User: The target is uS9, a protein of the small ribosomal subunit.

Target sequence: MPNRLIQTVGRRKEAIVRVRLVPGTGKFTLNGKTLEEYFPNKVHQQLIKEPLVTVERTEMFDVIATLVGGGISGQAGALRLGIARALIVFEIDDRPALKKAGFLTRDPRAKERKKYGLKKARKAPQYSKR

Starting antibody Fv: VH: QVQLQESGPGLVKPSETLSLTCTVSGFSIRKYQLHWVRQAPGKGLEWLGVILYNIFTDYNTPFTSRLTISVDTSKNQFSLKLSSVTAADTAVYYCARVGNQTIGHWGQGTLVTVSS VL: EIVLTQSPDFQSVTPKEKVTITCRASQSVGNDLHWYQQKPDQSPKLLIKHVSESLSGIPSRFSGSGSGTDFTLTINSLEAEDAATYYCQQDDKRPLTFGQGTKLEIK

This is the structural model for those sequences.
Amino acid sequence: MPNRLIQTVGRRKEAIVRVRLVPGTGKFTLNGKTLEEYFPNKVHQQLIKEPLVTVERTEMFDVIATLVGGGISGQAGALRLGIARALIVFEIDDRPALKKAGFLTRDPRAKERKKYGLKKARKAPQYSKR
Amino acid sequence: QVQLQESGPGLVKPSETLSLTCTVSGFSIRKYQLHWVRQAPGKGLEWLGVILYNIFTDYNTPFTSRLTISVDTSKNQFSLKLSSVTAADTAVYYCARVGNQTIGHWGQGTLVTVSS
Amino acid sequence: EIVLTQSPDFQSVTPKEKVTITCRASQSVGNDLHWYQQKPDQSPKLLIKHVSESLSGIPSRFSGSGSGTDFTLTINSLEAEDAATYYCQQDDKRPLTFGQGTKLEIK
Repeated sequence: MPNRLIQTVGRRKEAIVRVRLVPGTGKFTLNGKTLEEYFPNKVHQQLIKEPLVTVERTEMFDVIATLVGGGISGQAGALRLGIARALIVFEIDDRPALKKAGFLTRDPRAKERKKYGLKKARKAPQYSKR
Repeated sequence: QVQLQESGPGLVKPSETLSLTCTVSGFSIRKYQLHWVRQAPGKGLEWLGVILYNIFTDYNTPFTSRLTISVDTSKNQFSLKLSSVTAADTAVYYCARVGNQTIGHWGQGTLVTVSS
Repeated sequence: EIVLTQSPDFQSVTPKEKVTITCRASQSVGNDLHWYQQKPDQSPKLLIKHVSESLSGIPSRFSGSGSGTDFTLTINSLEAEDAATYYCQQDDKRPLTFGQGTKLEIK
């Protein structure tokens, strides 16, 4: 039985995650640990699954990943990106939904940083309250 | 609502090919592992094989030379063909789908009798 | 191939009693062990998945335990509607295999 190998990389901040999708039932192996062992925080677990849920493929693949660098939150974001990219390698028609949901963006846009970071000195303008 | 329904001839002659179709509704057949399982009268459950469309197919060892599982996505159906049947192939045949990492959705089953 | 051996093969039981069915695997299946109920002329129905996980719509009197090679399905207070054949099943390794079944009847 040939196994179709799908490998991608996701990056966020200093985190680097290499993702393999193999035929399976939705199990995760992350540096040799389960999803719940590696990411005990349920918010991270849900964020990581979001691409699979969005394209309705939660029960088609097992996810095998190696994660290095960064903190736990950065690694969760990097893993989500890597999974989203792997889903596109498997099926290009999934890309519009994944892009609309924002799973293909590694880093906020530079305009966001510009609006936010340089405000300010003395003036304080403001940053208006939000 | 997830539904699976087996169909096909109830009687097949020895040495011929048993052919069954599972018609599904309520889900995309391309996105789930789909299984065939059989049960000889008065006996236990026997796994026959699995297909995940366009990714893999796998068969239980005794059936590797005789069994074919395939998908017709345009009809939302998947099928089983078992060649060179004998009386030992008489059974109720079930199609099934994985849900929540286990086989959780089953058809009602169809009896196929192999007899001269 | 992983062989699952259930015990007992058959049991006649009184309503309200506790029933225990065991399943032993020929090699470790981790937590990839599931339980099904099958009533006459019906398809199997998933009762418990991954050893002990409850399912919506399944009465709480059904519970599962165990790990590795030794597993147990428990019915804490048997109801008449529980008369059926019970199967354990593993999907740790292909081929997927089922136990031989345990038939429960009501006295």

Which site are we considering?

Model: A surface formed by the target's N-terminal segment and nearby strands, loops and helices, with both hydrophobic and charged side chains. All structures and binding outcomes here are computed, and none has been measured. HC and LC mark the antibody's heavy and light chains, each numbered sequentially. Every step starts from the template, the best design so far.

User: Gain, loss or no change from HC N100→D?

Model: A predicted loss. The substitution puts a negative charge in CDR-H3, but neither version docks reliably, so no contact explains the result.

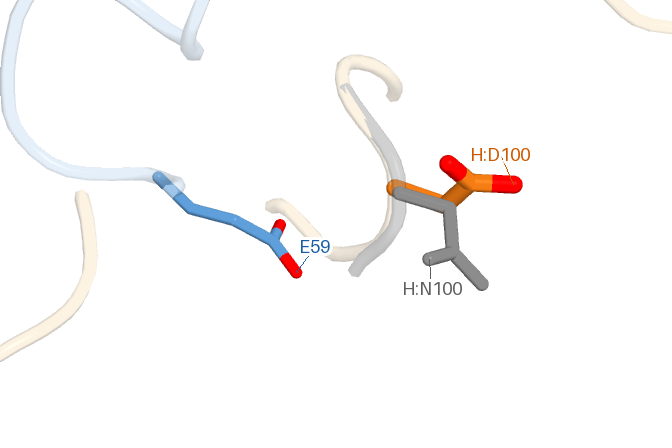
HC N100→D and target E59, with the old side chain gray, the new one orange and the target blue. Each close-up shows one of several predicted models, with close polar atoms joined by dashes; the description keeps to bonds found in a majority of the models.

User: Is binding preserved with HC K31→E, T57→F and Q101→T?

Model: No, predicted binding is reduced. All three heavy-chain CDRs change, and without a dependable pose the charge reversal is no more to blame than the other substitutions.

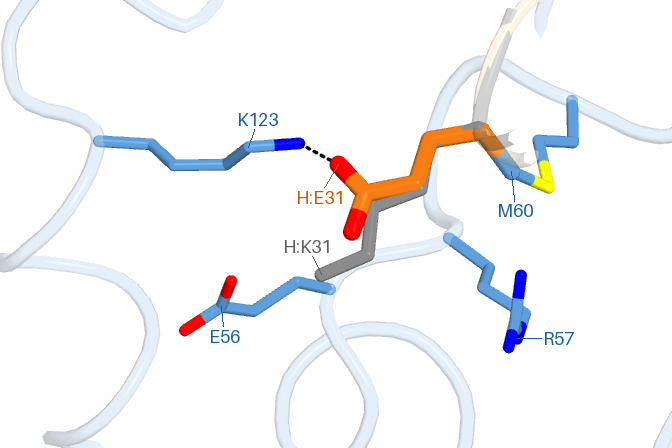
HC K31→E with target E56, R57, M60 and K123, the old binder overlaid on the new pose.

User: Do HC N54→K, Q101→G, T102→V and I103→L reduce affinity?

Model: No, they leave predicted affinity about as it is. The antibody's placement remains uncertain, and the starting design stays the template.

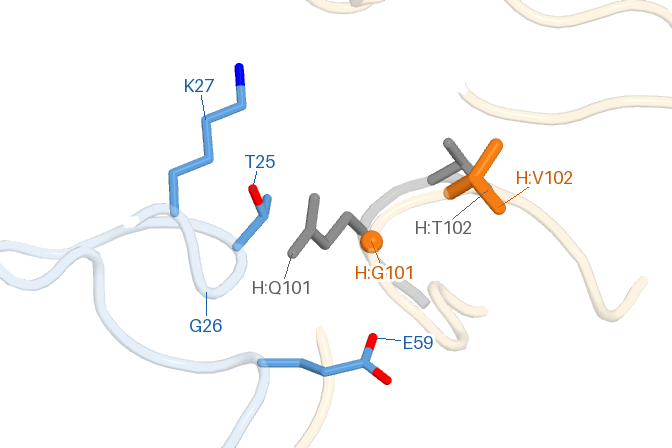
HC Q101→G and T102→V with target T25, G26, K27 and E59.

User: Judge HC R30→K, K31→R, N54→F and F56→W: does binding drop?

Model: Yes, modelled binding drops. Two basic residues trade places and CDR-H2 gains aromatic bulk, but neither complex is trustworthy enough to show why this hurts.

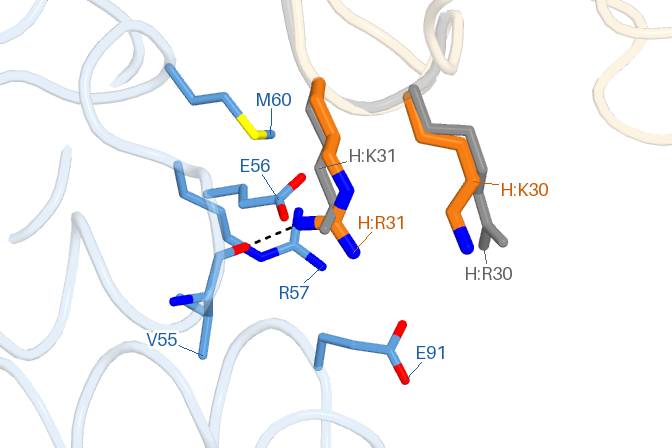
HC R30→K and K31→R with target V55, E56, R57, M60 and E91.

User: Consider HC Q33→Y, F56→I, D58→Y and Q101→L. Do they raise, lower or preserve binding?

Model: They lower it in the prediction. The loops become more hydrophobic overall, yet still settle on no clear binding mode.

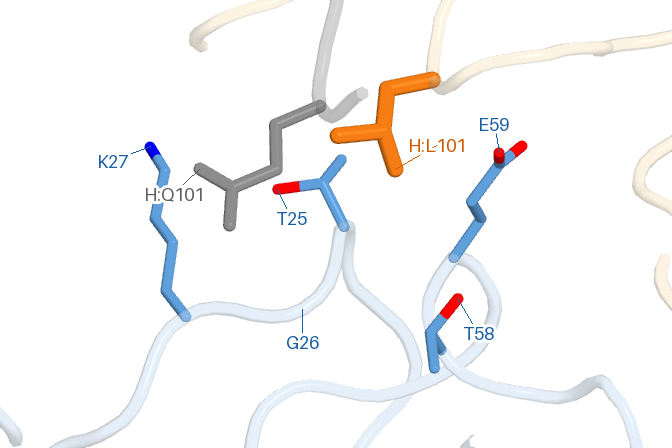
HC Q101→L with target T25, G26, K27, T58 and E59.

User: Gain, loss or no change from HC I29→V, Y32→H, N100→D and Q101→G?

Model: A computed loss. HC N100→D is unfavorable alone and may contribute here, although there are no reliable contacts to confirm that.

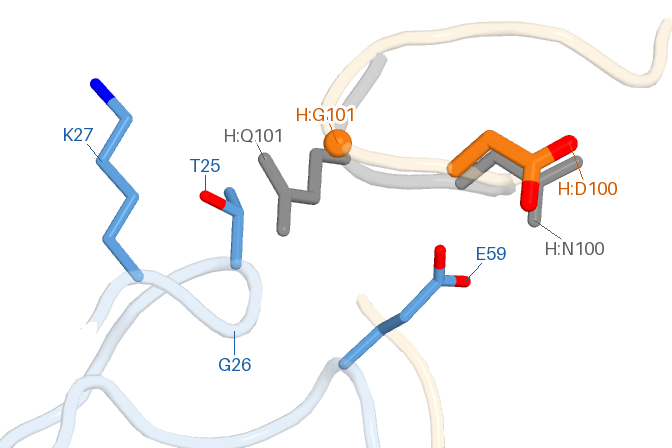
HC N100→D and Q101→G with target T25, G26, K27 and E59.

User: Is binding preserved in the HC V98→A variant?

Model: No, it is predicted to weaken. Alanine trims a branched side chain in CDR-H3, but with both poses uncertain, the cause stays open.

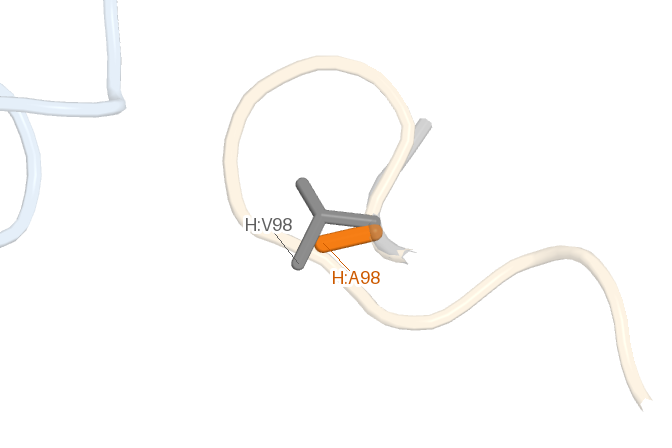
HC V98→A, the old binder overlaid on the new pose, with no target residue close enough to draw.

User: Does HC F56→M reduce affinity?

Model: No, it raises predicted affinity greatly. With phenylalanine there is no convincing pose; with methionine the antibody takes a defined position, and this CDR-H2 side chain rests against target P23. A flexible, unbranched hydrophobe may fit where a rigid ring cannot. The earlier tryptophan and isoleucine variants fit that idea, though both carry other substitutions. This design becomes the template.

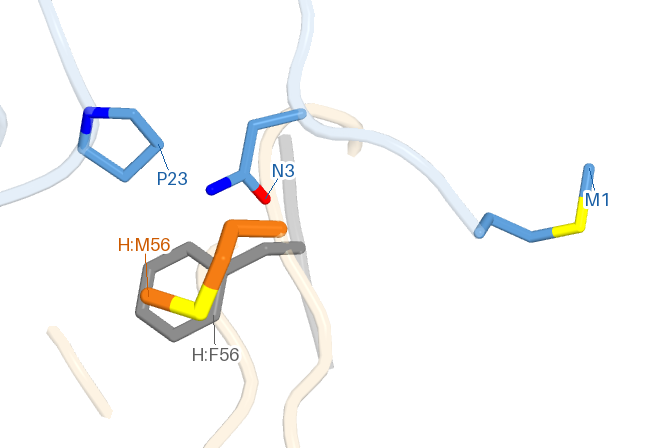
HC F56→M with target M1, N3 and P23.

User: Judge HC Q33→F, V98→T and N100→H: does binding drop?

Model: Yes, predicted binding drops sharply. In the template, HC Q33 hydrogen-bonds to the backbone of target G24, HC V98 lies against target T25, and the HC N100 backbone bonds to target E59. The variant loses its defined pose. Phenylalanine cannot make glutamine's hydrogen bond, a plausible cause that this step does not isolate.

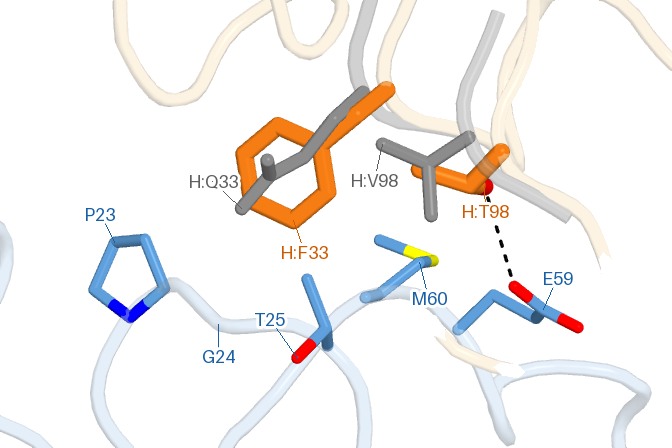
HC Q33→F and V98→T with target P23, G24, T25, E59 and M60.

User: Consider HC K31→N, Q33→E, M56→F and T102→V. Do they raise, lower or preserve binding?

Model: They lower computed binding severely, and the docking becomes uncertain. In the template, HC K31 forms a salt bridge with target E56, bonds to the backbone of target V55 and contacts target M60. HC Q33 and M56 engage target G24 and P23 respectively, while HC T102 has no consistent partner. Undoing the helpful methionine is a likely contributor, but the CDR-H1 charge changes may matter too.

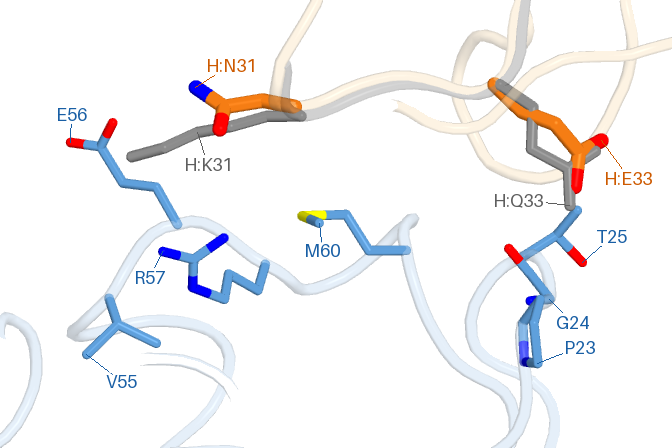
HC K31→N and Q33→E with target P23, G24, V55, E56 and M60, the variant overlaid on the template's pose.

User: Gain, loss or no change from HC Y32→H?

Model: Essentially no predicted change. Tyrosine leans on target E59, whereas the smaller histidine only grazes it, suggesting that this packing contributes little. The template keeps tyrosine.

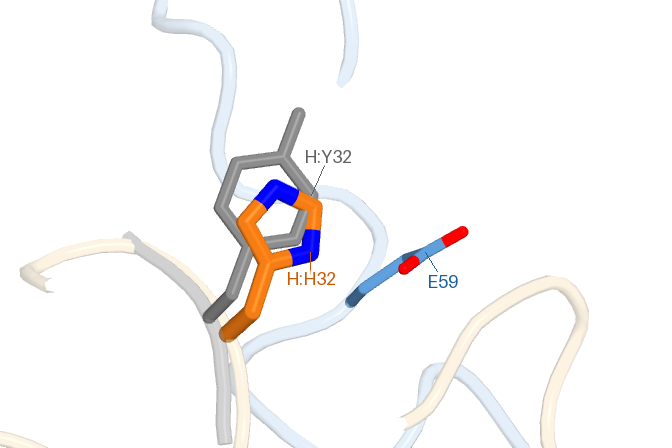
HC Y32→H with target E59.

User: Is binding preserved with HC Y32→H, N54→P and T57→G plus LC D92→K?

Model: Preserved and improved, by prediction. HC P54 packs against target F90, where asparagine has no lasting contact. HC T57 only brushes target M1, while glycine bonds through its backbone to target N3. HC residue 32 trades packing on target E59 for a faint touch on target M60, and LC residue 92 has no steady partner either way.

The pose also shifts. HC R30 gains a salt bridge to target E91 and a backbone hydrogen bond to target R57, and HC Q33 bonds to the backbone of target M60. HC I55 leaves target P23 and F61, and HC V98 leaves target T25. Proline's nonpolar ring and glycine's flexibility may seat CDR-H2 better, but neither is tested alone. All four substitutions enter the template.

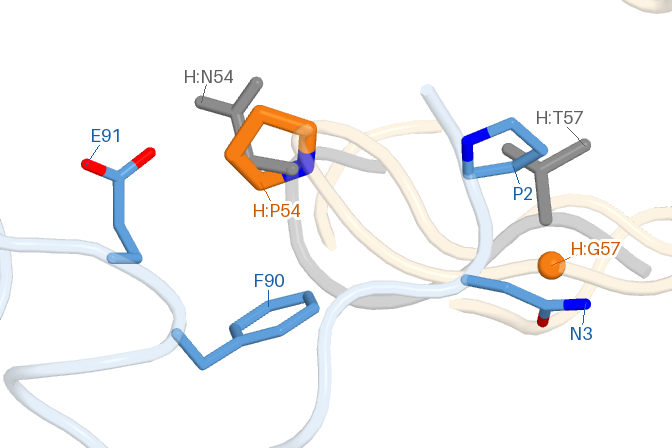
HC N54→P and T57→G with target P2, N3, F90 and E91, the old binder overlaid on the new pose.

User: Does LC L55→M reduce affinity?

Model: No, expected affinity stays about level. Neither side chain at this CDR-L2 position consistently reaches the target. The hydrogen bond from HC G57 to target N3 disappears without evident cost, and the template is unchanged.

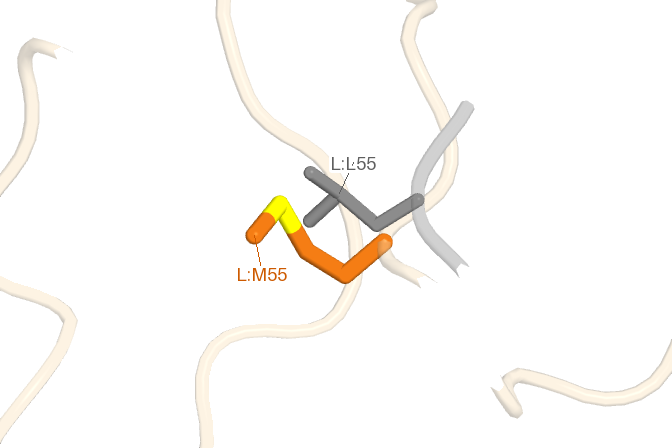
LC L55→M, with no target residue close enough to draw.

User: Judge HC Y53→N with LC K93→E and R94→L: does binding drop?

Model: No, predicted binding climbs. LC R94 both packs against target P23 and bonds to its backbone; leucine keeps only the packing. HC Y53 skims target R57, M60 and F90, and asparagine still skims R57 and F90. LC residue 93 has no persistent contact in either form.

Nearby, HC M56 gains contact with target L5. HC I55 gives up packing on target R4 and I6, and its backbone now bonds to both the backbone and side chain of target N3, while HC G57 loses its bond to that side chain. A better-seated CDR-H2 could explain the gain, as could a nonpolar partner for target P23, but the credit cannot be divided. All three substitutions join the template.

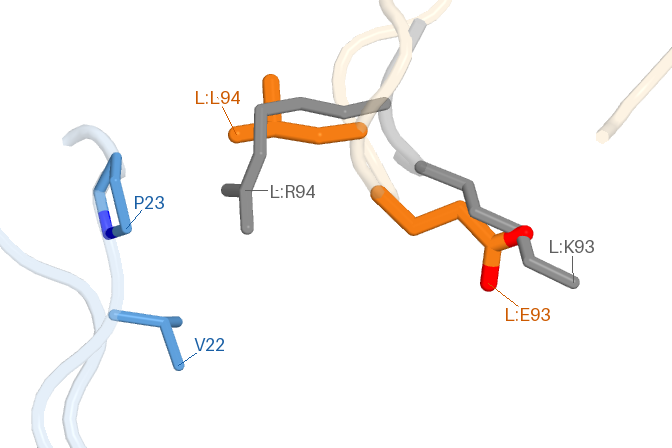
LC K93→E and R94→L with target V22 and P23.

User: Consider LC L55→M on this template. Does it raise, lower or preserve binding?

Model: It preserves modelled binding. Again neither residue engages the target steadily, so leucine stays.

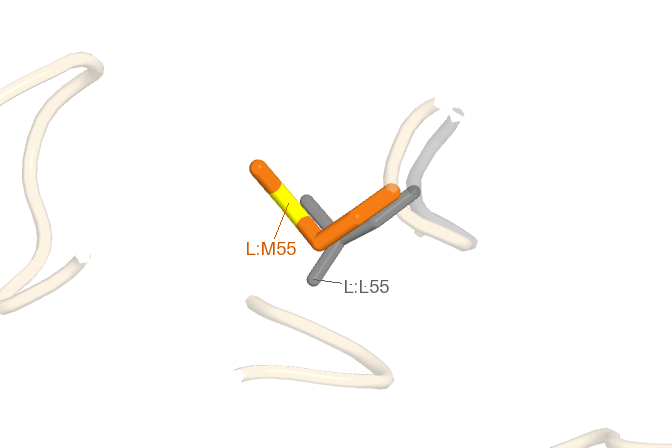
LC L55→M, with no target residue within drawing range.

User: Which design is best overall?

Model: The one carrying HC Y32→H, Y53→N, N54→P, F56→M and T57→G with LC D92→K, K93→E and R94→L. It is predicted to bind far better than the start, through a confidently modelled interface.

Final sequence: VH: QVQLQESGPGLVKPSETLSLTCTVSGFSIRKHQLHWVRQAPGKGLEWLGVILNPIMGDYNTPFTSRLTISVDTSKNQFSLKLSSVTAADTAVYYCARVGNQTIGHWGQGTLVTVSS VL: EIVLTQSPDFQSVTPKEKVTITCRASQSVGNDLHWYQQKPDQSPKLLIKHVSESLSGIPSRFSGSGSGTDFTLTINSLEAEDAATYYCQQDKELPLTFGQGTKLEIK

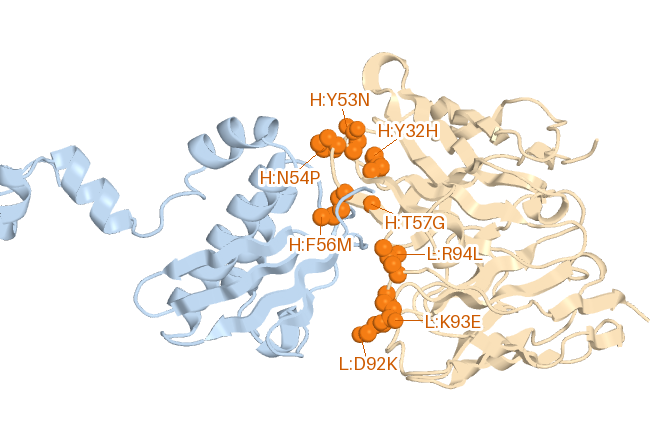
The final complex, with the target pale blue, the binder pale orange and side chains that differ from the start as orange spheres.

User: What does this target want from a binder?

Model: The predictions favor a hydrophobic center built on CDR-H2. Methionine at HC 56 has the clearest support and ends up against target L5, I6, L21, V22, P23, F61 and F90. HC V50, L52, P54 and I55 and LC L94 add nonpolar packing around target P23 or F90, while the backbones of HC I55 and G57 pair with target N3.

Around that center, the models favor complementary charges: HC R30 with target E91, HC D58 with target R4, and LC D32 and D91 with target K27. HC K31 and Q33 offer polar side chains to the target's backbone, and the CDR-H3 backbone bonds to target E59. Most of these roles rest on modelled contacts rather than single substitutions.

The predictions argue against phenylalanine at HC 56 and against the combinations that replace HC Q33. HC V98→A and N100→D are also unfavorable, at least in the starting design, whereas histidine at HC 32 or methionine at LC 55 makes little difference alone.